# Mutating a nanobody against a Flavobacterium response regulator

The target is a response regulator from an unclassified Flavobacterium, possibly a single domain of it.

Target sequence: MTQTQTNPRNIFLVDDDAEDRELFSEALSQVDESARLTEISSCFTLMETLDNPEIPKPDIIFLDMDMPKFSGLECLKKLKASNKIQNLKIVVLSTYSHPQYVDEAYKNGASCYYVKPSRFPKLKEVISDALQGNWKKRIKNKRNFVVNYSGS

Starting nanobody, numbered sequentially: QVQLQESGGGLVQAGGSLRLSCAASGRTSILNTMGWFRQAPGKEREFVAAIVLYSPYTNYADSVKGRFTISRDNAKNTVYLQMNSLKPEDTAVYYCAASRVVVFAGDFEYWGQGTQVTVSS

Folding the sequences together gives this model.
Amino acid sequence: MTQTQTNPRNIFLVDDDAEDRELFSEALSQVDESARLTEISSCFTLMETLDNPEIPKPDIIFLDMDMPKFSGLECLKKLKASNKIQNLKIVVLSTYSHPQYVDEAYKNGASCYYVKPSRFPKLKEVISDALQGNWKKRIKNKRNFVVNYSGS
Amino acid sequence: QVQLQESGGGLVQAGGSLRLSCAASGRTSILNTMGWFRQAPGKEREFVAAIVLYSPYTNYADSVKGRFTISRDNAKNTVYLQMNSLKPEDTAVYYCAASRVVVFAGDFEYWGQGTQVTVSS
């Protein structure tokens, strides 16, 4: 059976801040109009969603590390402890790149660590870079793990 | 920015059936979950059913499992609640609800005005 229509990407965004989710959604729509965005506001809901075989698995998860109630790092640790992490492509978003925080994300199986930009055009660049899988093309080490678009 | 319009409520005899509809309008592309709640006189609003819009996943309250079915129209933006084998205890105002985020039975962000269902004995 031959399918000529490209499949829309299935993207999860895990972020408890509604304004951040709105900006991401708008940026994503400008980068890939066909992508399906599933918004998830907590790690608890993410885990429950991933455990449900009736809900389509994501092509990529954008995980906000700055969630105050249940941090993104805690979420990565739970995904690793439950053996979910090895089959998931998890891209971390954070306003910070402190070495200890980055090191913990690296150790807990995040695919890439993007420093959140403050400007909307840079947010689109982050999303485009992640969807193209550019982090897969680099040998993963701590220097290559972190991508920072905020320097302009 | 999302509006929900329920329809299909009414009076029905016990053992009968009724189909509720909920049409969503406005920024409907942001919705991930739709569902139904109900509130009987003197009682708190309770969860009835939910569907995650881009999946076959459905969830039901124990009191309605096997009698009620939530579904969505292929044309999108509309969900239905097929209510079979109705009992007087099903008498309530039924509310459509929707959420931007995935929700299984928790809080929903958008609410309709409600439609009355009355099941007579």
């Amino acid at each position: 059976m031959t399918q000529t229509q490209t499949n829309p990407r299935n993207i999860f965004l895990v972020d408890d801040d509604a304004e951040d989710r709105e900006l991401f959604s708008e940026a994503l729509s400008q980068v890939d109009e066909s992508a399906r965005l599933t918004e998830i506001s907590s790690c608890f809901t993410l885990m429950e969603t991933l455990d449900n075989p009736e809900i389509p698995k994501p092509d990529i998860i954008f995980l906000d590390m700055d969630m105050p109630k249940f941090s993104g790092l805690e979420c990565l640790k739970k995904l690793k402890a439950s053996n979910k992490i090895q089959n998931l492509k998890i891209v971390v978003l954070s306003t910070y790149s402190h070495p200890q925080y980055v090191d913990e994300a690296y150790k807990n199986g995040a695919s890439c660590y993007y420093v959140k930009p403050s400007r909307f055009p840079k947010l689109k660049e982050v999303i485009s870079d992640a969807l193209q899988g550019n982090w897969k093309k680099r040998i993963k080490n701590k220097r290559n793990f972190v991508v920072n678009y905020s320097g302009s | 920015q999302v509006q929900l319009q329920e329809s299909g409520g009414g009076l029905v005899q016990a053992g009968g059936s009724l189909r509720l509809s909920c049409a969503a309008s406005g920024r409907t592309s942001i919705l991930n979950t739709m569902g139904w709640f109900r509130q009987a006189p003197g009682k708190e609003r309770e969860f009835v059913a939910a569907i995650v819009l881009y999946s076959p996943y459905t969830n039901y309250a124990d009191s309605v499992k096997g009698r009620f079915t939530i579904s969505r129209d292929n044309a999108k933006n509309t969900v239905y609640l097929q209510m079979n084998s109705l009992k007087p205890e099903d008498t309530a105002v039924y509310y459509c609800a929707a959420s931007r985020v995935v929700v299984f039975a928790g809080d929903f962000e958008y609410w309709g005005q409600g439609t009355q269902v009355t099941v007579s004995s």

All structures and binding outcomes here come from computation, not experiment.

## CDR1 and CDR2 at the target's strand and loop

The first candidate makes two mutations in the binder's CDR2, Y54D and S55L. Y54 rests against the target's strand residue R36, and S55 against the target's loop residue P56. Predicted binding is far weaker. No reliable pose emerges, and either mutation could be responsible.

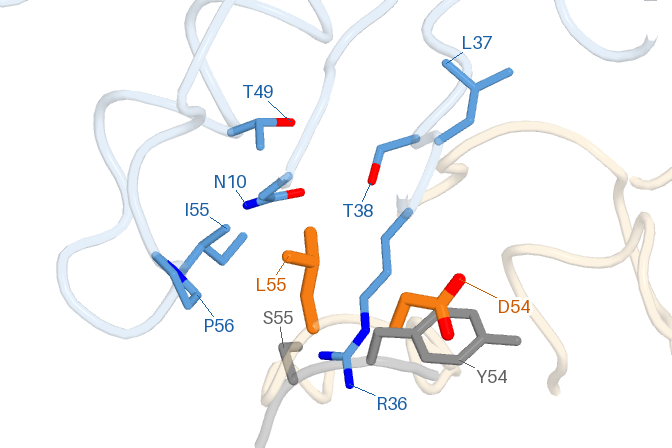
Y54D and S55L near target R36 and P56, with old side chains gray, new ones orange and target residues blue. Each close-up shows one of several predicted models, with close polar atoms joined by dashes; the text goes by what most predictions agree on, which may be fewer bonds.

Y57I replaces a CDR2 ring that lies across target N52, E54 and I55. It is predicted to be severely damaging. The binder's placement becomes uncertain, perhaps because isoleucine cannot cover this loop as a broad aromatic ring does.

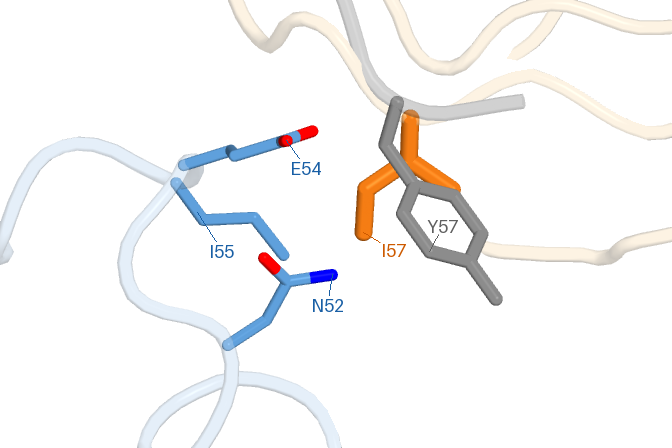
Y57I beside target N52, E54 and I55.

In CDR1, N32Y removes an amide that hydrogen-bonds to target R36 and touches T38. This is expected to reduce affinity sharply. No dependable complex forms, suggesting that a bulky ring fits poorly against the strand.

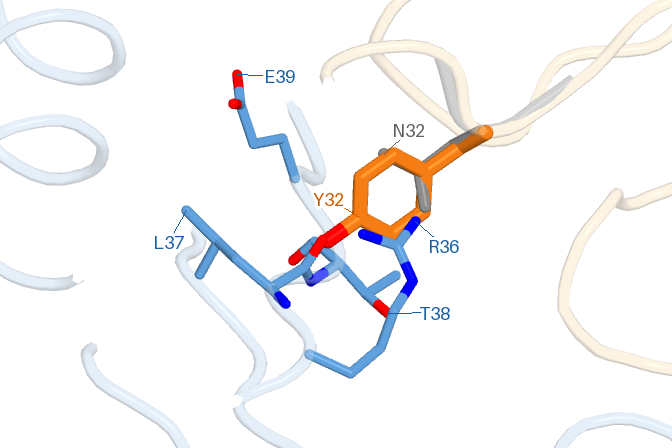
N32Y, laid onto the earlier design's pose, beside target R36 to E39.

L31M alters a CDR1 leucine that only grazes target R36. It is predicted to be tolerated, without gain. Methionine makes no lasting target contact, so the position probably contributes little.

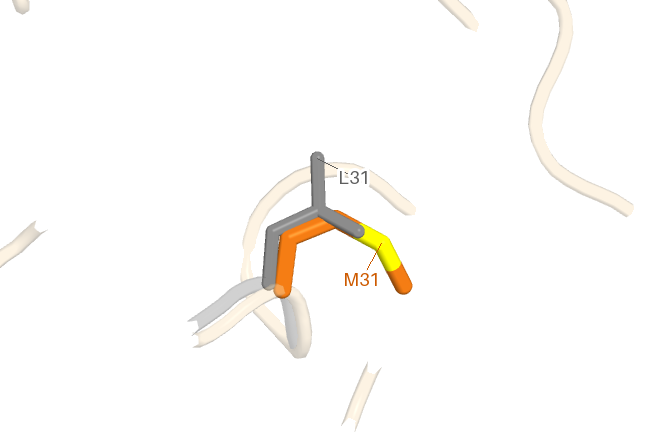
L31M, with no target residue close enough to draw.

N32K and Y57N together replace the amide at target R36 and T38 and the ring on the target's loop. The candidate is far inferior by the score. Its pose is unresolved. Lysine might repel target R36, and asparagine offers less surface than tyrosine, but their effects cannot be separated.

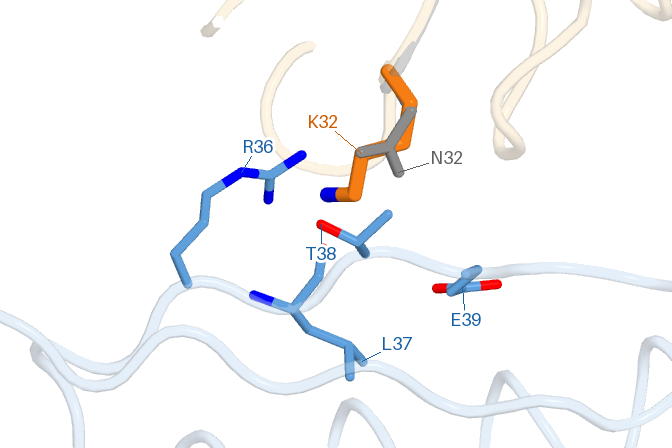
N32K, laid onto the earlier design's pose, near target R36 to E39.

N32L changes the same amide, now alongside S55N at the contact with target P56. Predicted binding is much weaker, again without a trustworthy pose. Leucine's side chain cannot hydrogen-bond, which may matter, though S55N could contribute. The starting design remains the running best.

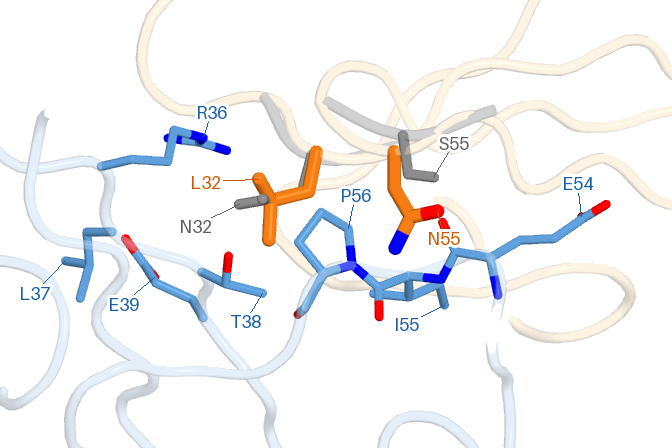
N32L and S55N, laid onto the earlier design's pose, near target R36 to E39 and E54 to P56.

## Around the target's E22 and E39

I30R changes a CDR1 residue with no stable target contact, while T58R changes a CDR2 residue that brushes target E54. The pair is expected to enhance affinity and becomes the running best. R30 forms salt bridges with target E22 and E39 and hydrogen-bonds to S25, whereas R58 still only brushes E54. Binder R100 gives up E39, and binder N32 loses its bond to R36. Charge pairing by R30 is the likelier benefit, although neither mutation is tested alone.

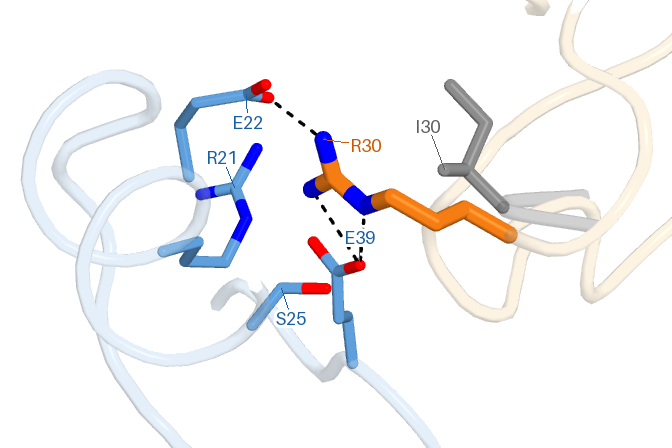
I30R among target R21, E22, S25 and E39.

V101R alters a CDR3 valine packed against target R21 and E39. It is predicted to be damaging. Arginine keeps both contacts but brings positive charge close to R21, and binder R30 loses its salt bridge to E39. These costs apparently outweigh the hydrogen bonds that binder N32 gains to the strand.

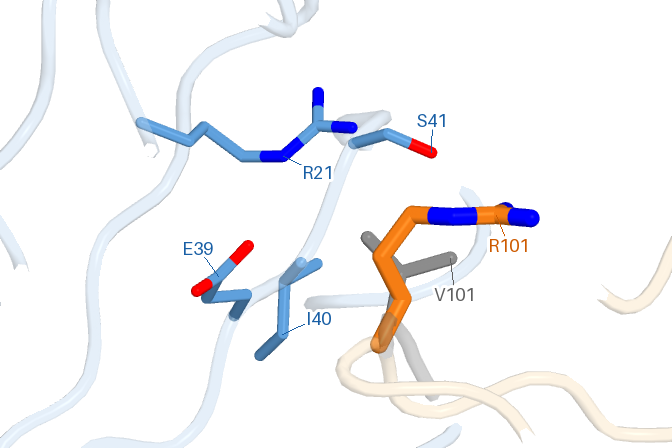
V101R beside target R21, E39, I40 and S41.

## Along the strand and its flanks

N32T and S55G trim residues that now touch target T38 and target I55 and P56, respectively. The candidate is markedly inferior by the score. T32 barely reaches target L37, G55 makes no persistent contact, and binder P56 leaves target E54. Binder L53 picks up target T38 and I55, seemingly too little to compensate.

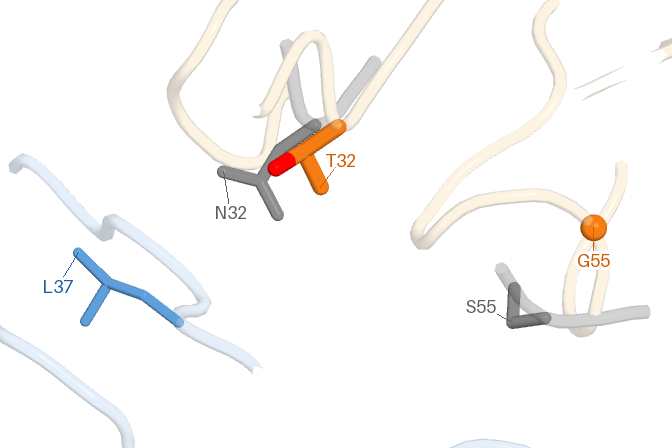
S55G and N32T with target L37, the old binder laid onto the new pose.

N32Q lengthens the amide touching target T38, and V52F enlarges a CDR2 residue touching target I55. Predicted binding is stronger, and both join the running best. Q32 hydrogen-bonds to the backbone of target L37 and E39, plausibly thanks to its extra methylene, while F52 keeps the I55 contact. Binder V101 also gains target S41, though binder R30 loses its salt bridge to E22. The pair shares the credit.

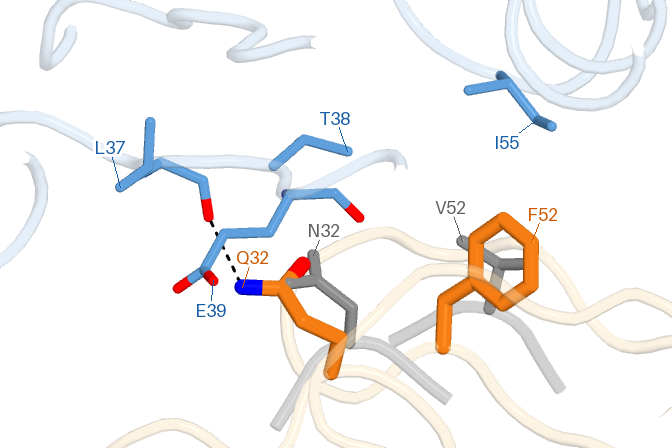
N32Q and V52F against target L37, T38, E39 and I55.

R30Y removes an arginine that packs against target E22 and pairs with E39, despite lying near the positive R21. It is expected to reduce affinity. Tyrosine only skims E22, so the ring is probably a poor substitute for a flexible polar side chain here.

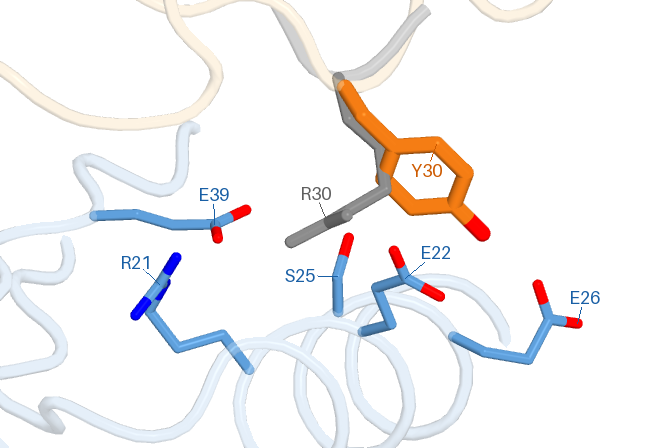
R30Y near target R21, E22, S25 and E39.

The next candidate combines Y54D with V102F. Y54 packs against target R36 and hydrogen-bonds to it through backbone. V102, in CDR3, touches target I40 and T45 and shares a backbone-to-backbone hydrogen bond with E39. The combination is predicted to be damaging. D54 holds no contact, despite a charge that could complement R36. F102 preserves the backbone bond but shifts its packing to target T38 and T49. Either change could explain the decline.

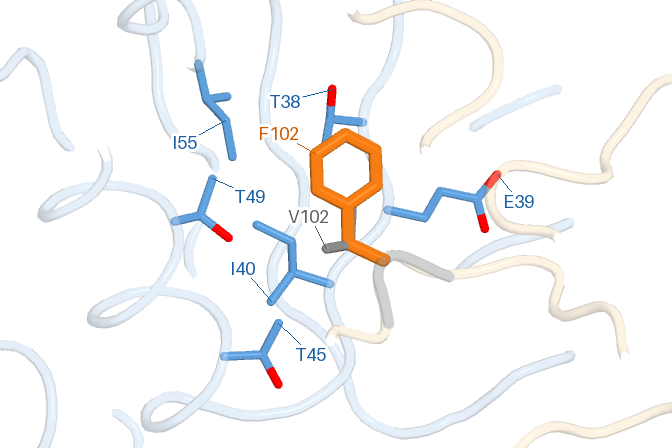
V102F near target T38, I40, T45 and T49.

Q32N shortens the amide bonded to the backbone of target L37 and E39, while Y54N removes the ring on target R36. Predicted binding is essentially unchanged, so the running best stands. N32 only grazes T38 and N54 only grazes R36. The thinner contacts do not explain the level outcome.

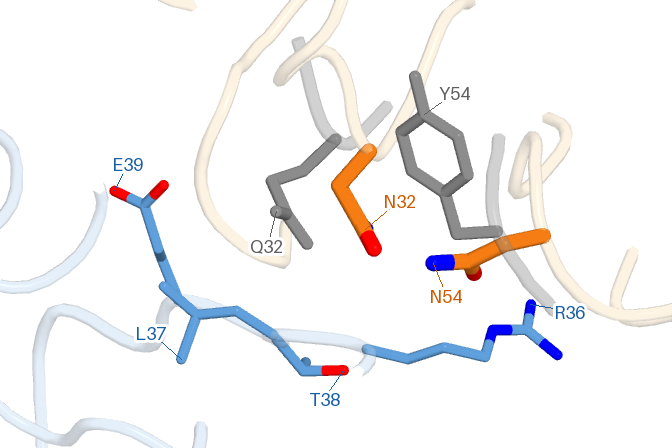
Q32N and Y54N along target R36 to E39.

Y54N alone replaces that ring on target R36 while retaining Q32. It is predicted to be advantageous and becomes the running best. N54 hydrogen-bonds to the backbone of target L37, suggesting that a neutral amide suits the strand's edge. This candidate differs from the preceding one only at binder position 32, so the comparison also favors glutamine over asparagine there.

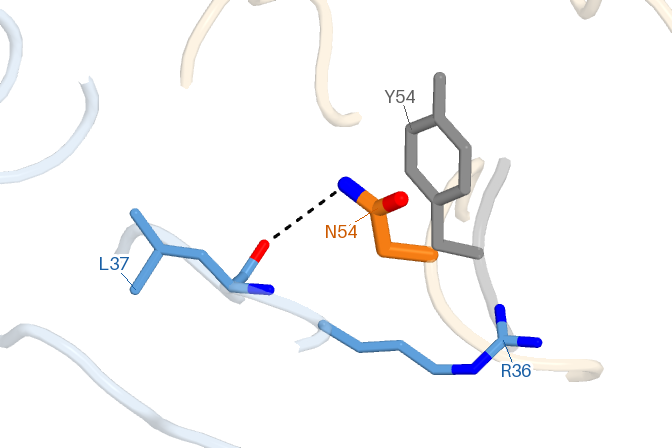
Y54N beside target R36 and L37.

## The target's helices and neighboring loop

S29R in CDR1 and A105D in CDR3 change residues with no consistent target contact. They are predicted to be tolerated, but bring no advantage and are not kept. R29 hydrogen-bonds to target S25, and D105 makes no lasting contact. An exposed hydrogen bond may add little because water competes for it.

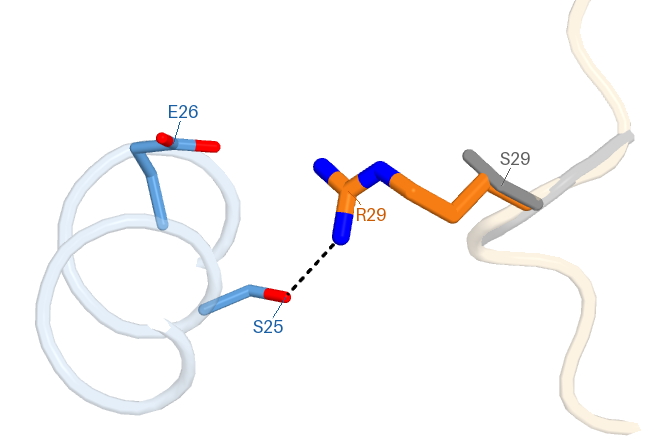
S29R near target S25 and E26.

V102Y replaces the valine against target I40 and T45, and F104N replaces a CDR3 ring against target E48, T49 and I55. The pair is expected to reduce affinity greatly. Y102 keeps the backbone bond to target E39 but moves onto T38 and I55, while N104 hardly touches E48. Disrupted hydrophobic packing is the likely cause, with each mutation's share unknown.

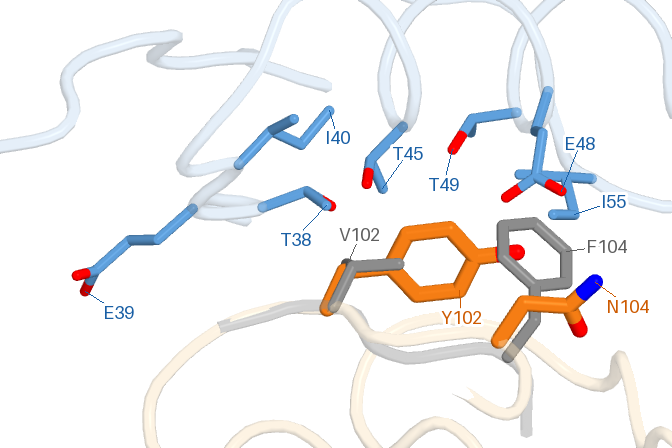
V102Y and F104N near target T38, I40, T45, E48, T49 and I55.

R30Q removes the charge paired with target E39, and Y57F removes the hydroxyl from a tyrosine that hydrogen-bonds to target N52 and covers the loop. The candidate is level by the score and is not adopted. Q30 hydrogen-bonds to target E22, while F57 still covers N52, E54 and I55. Unless the effects cancel, a long polar residue suffices at binder position 30, and the ring matters more than the hydroxyl at 57.

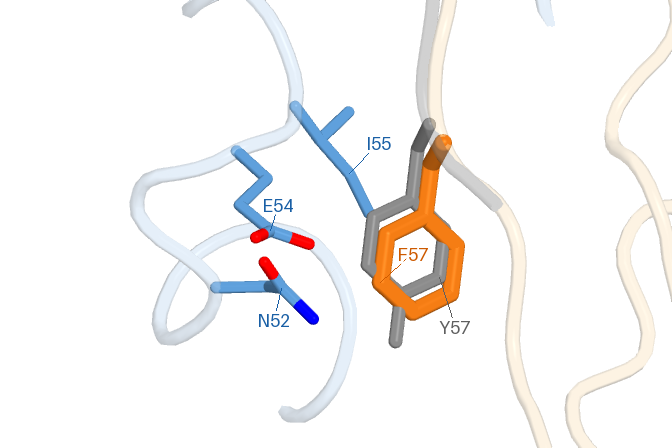
Y57F against target N52, E54 and I55.

## The whole interface

The overall best carries I30R, N32Q, V52F, Y54N and T58R. It is far superior to the start by the score, and its interface is modelled with confidence.

Final sequence: QVQLQESGGGLVQAGGSLRLSCAASGRTSRLQTMGWFRQAPGKEREFVAAIFLNSPYRNYADSVKGRFTISRDNAKNTVYLQMNSLKPEDTAVYYCAASRVVVFAGDFEYWGQGTQVTVSS

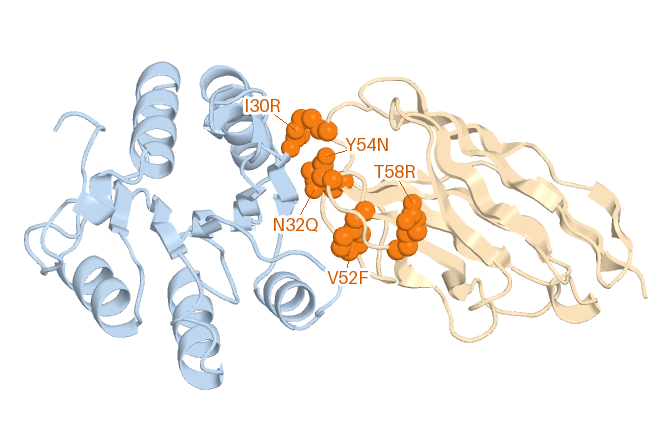
The final complex, with the target pale blue, the binder pale orange and side chains that differ from the start as orange spheres.

The predictions favor a binder that hydrogen-bonds to the backbone of the target's strand at L37 and E39, using neutral amides at binder Q32 and N54 and the main chain of V102. They also favor aromatic cover on the target's N52 to I55 loop and adjacent helix, supplied by binder Y57 and F104, with F52 also touching I55. Binder position 30 appears to suit a long polar side chain, arginine or possibly glutamine, near target E22 and E39. Compact valines at binder 101 and 102 fit against target R21 and against I40 and T45, respectively.

The predictions disfavor tyrosine at binder 30 or 32, isoleucine at 57, and arginine at 101 beside target R21. Aspartate at 54, rings at 102, and replacing S55 or F104 also look unfavorable, though that evidence comes only from paired mutations.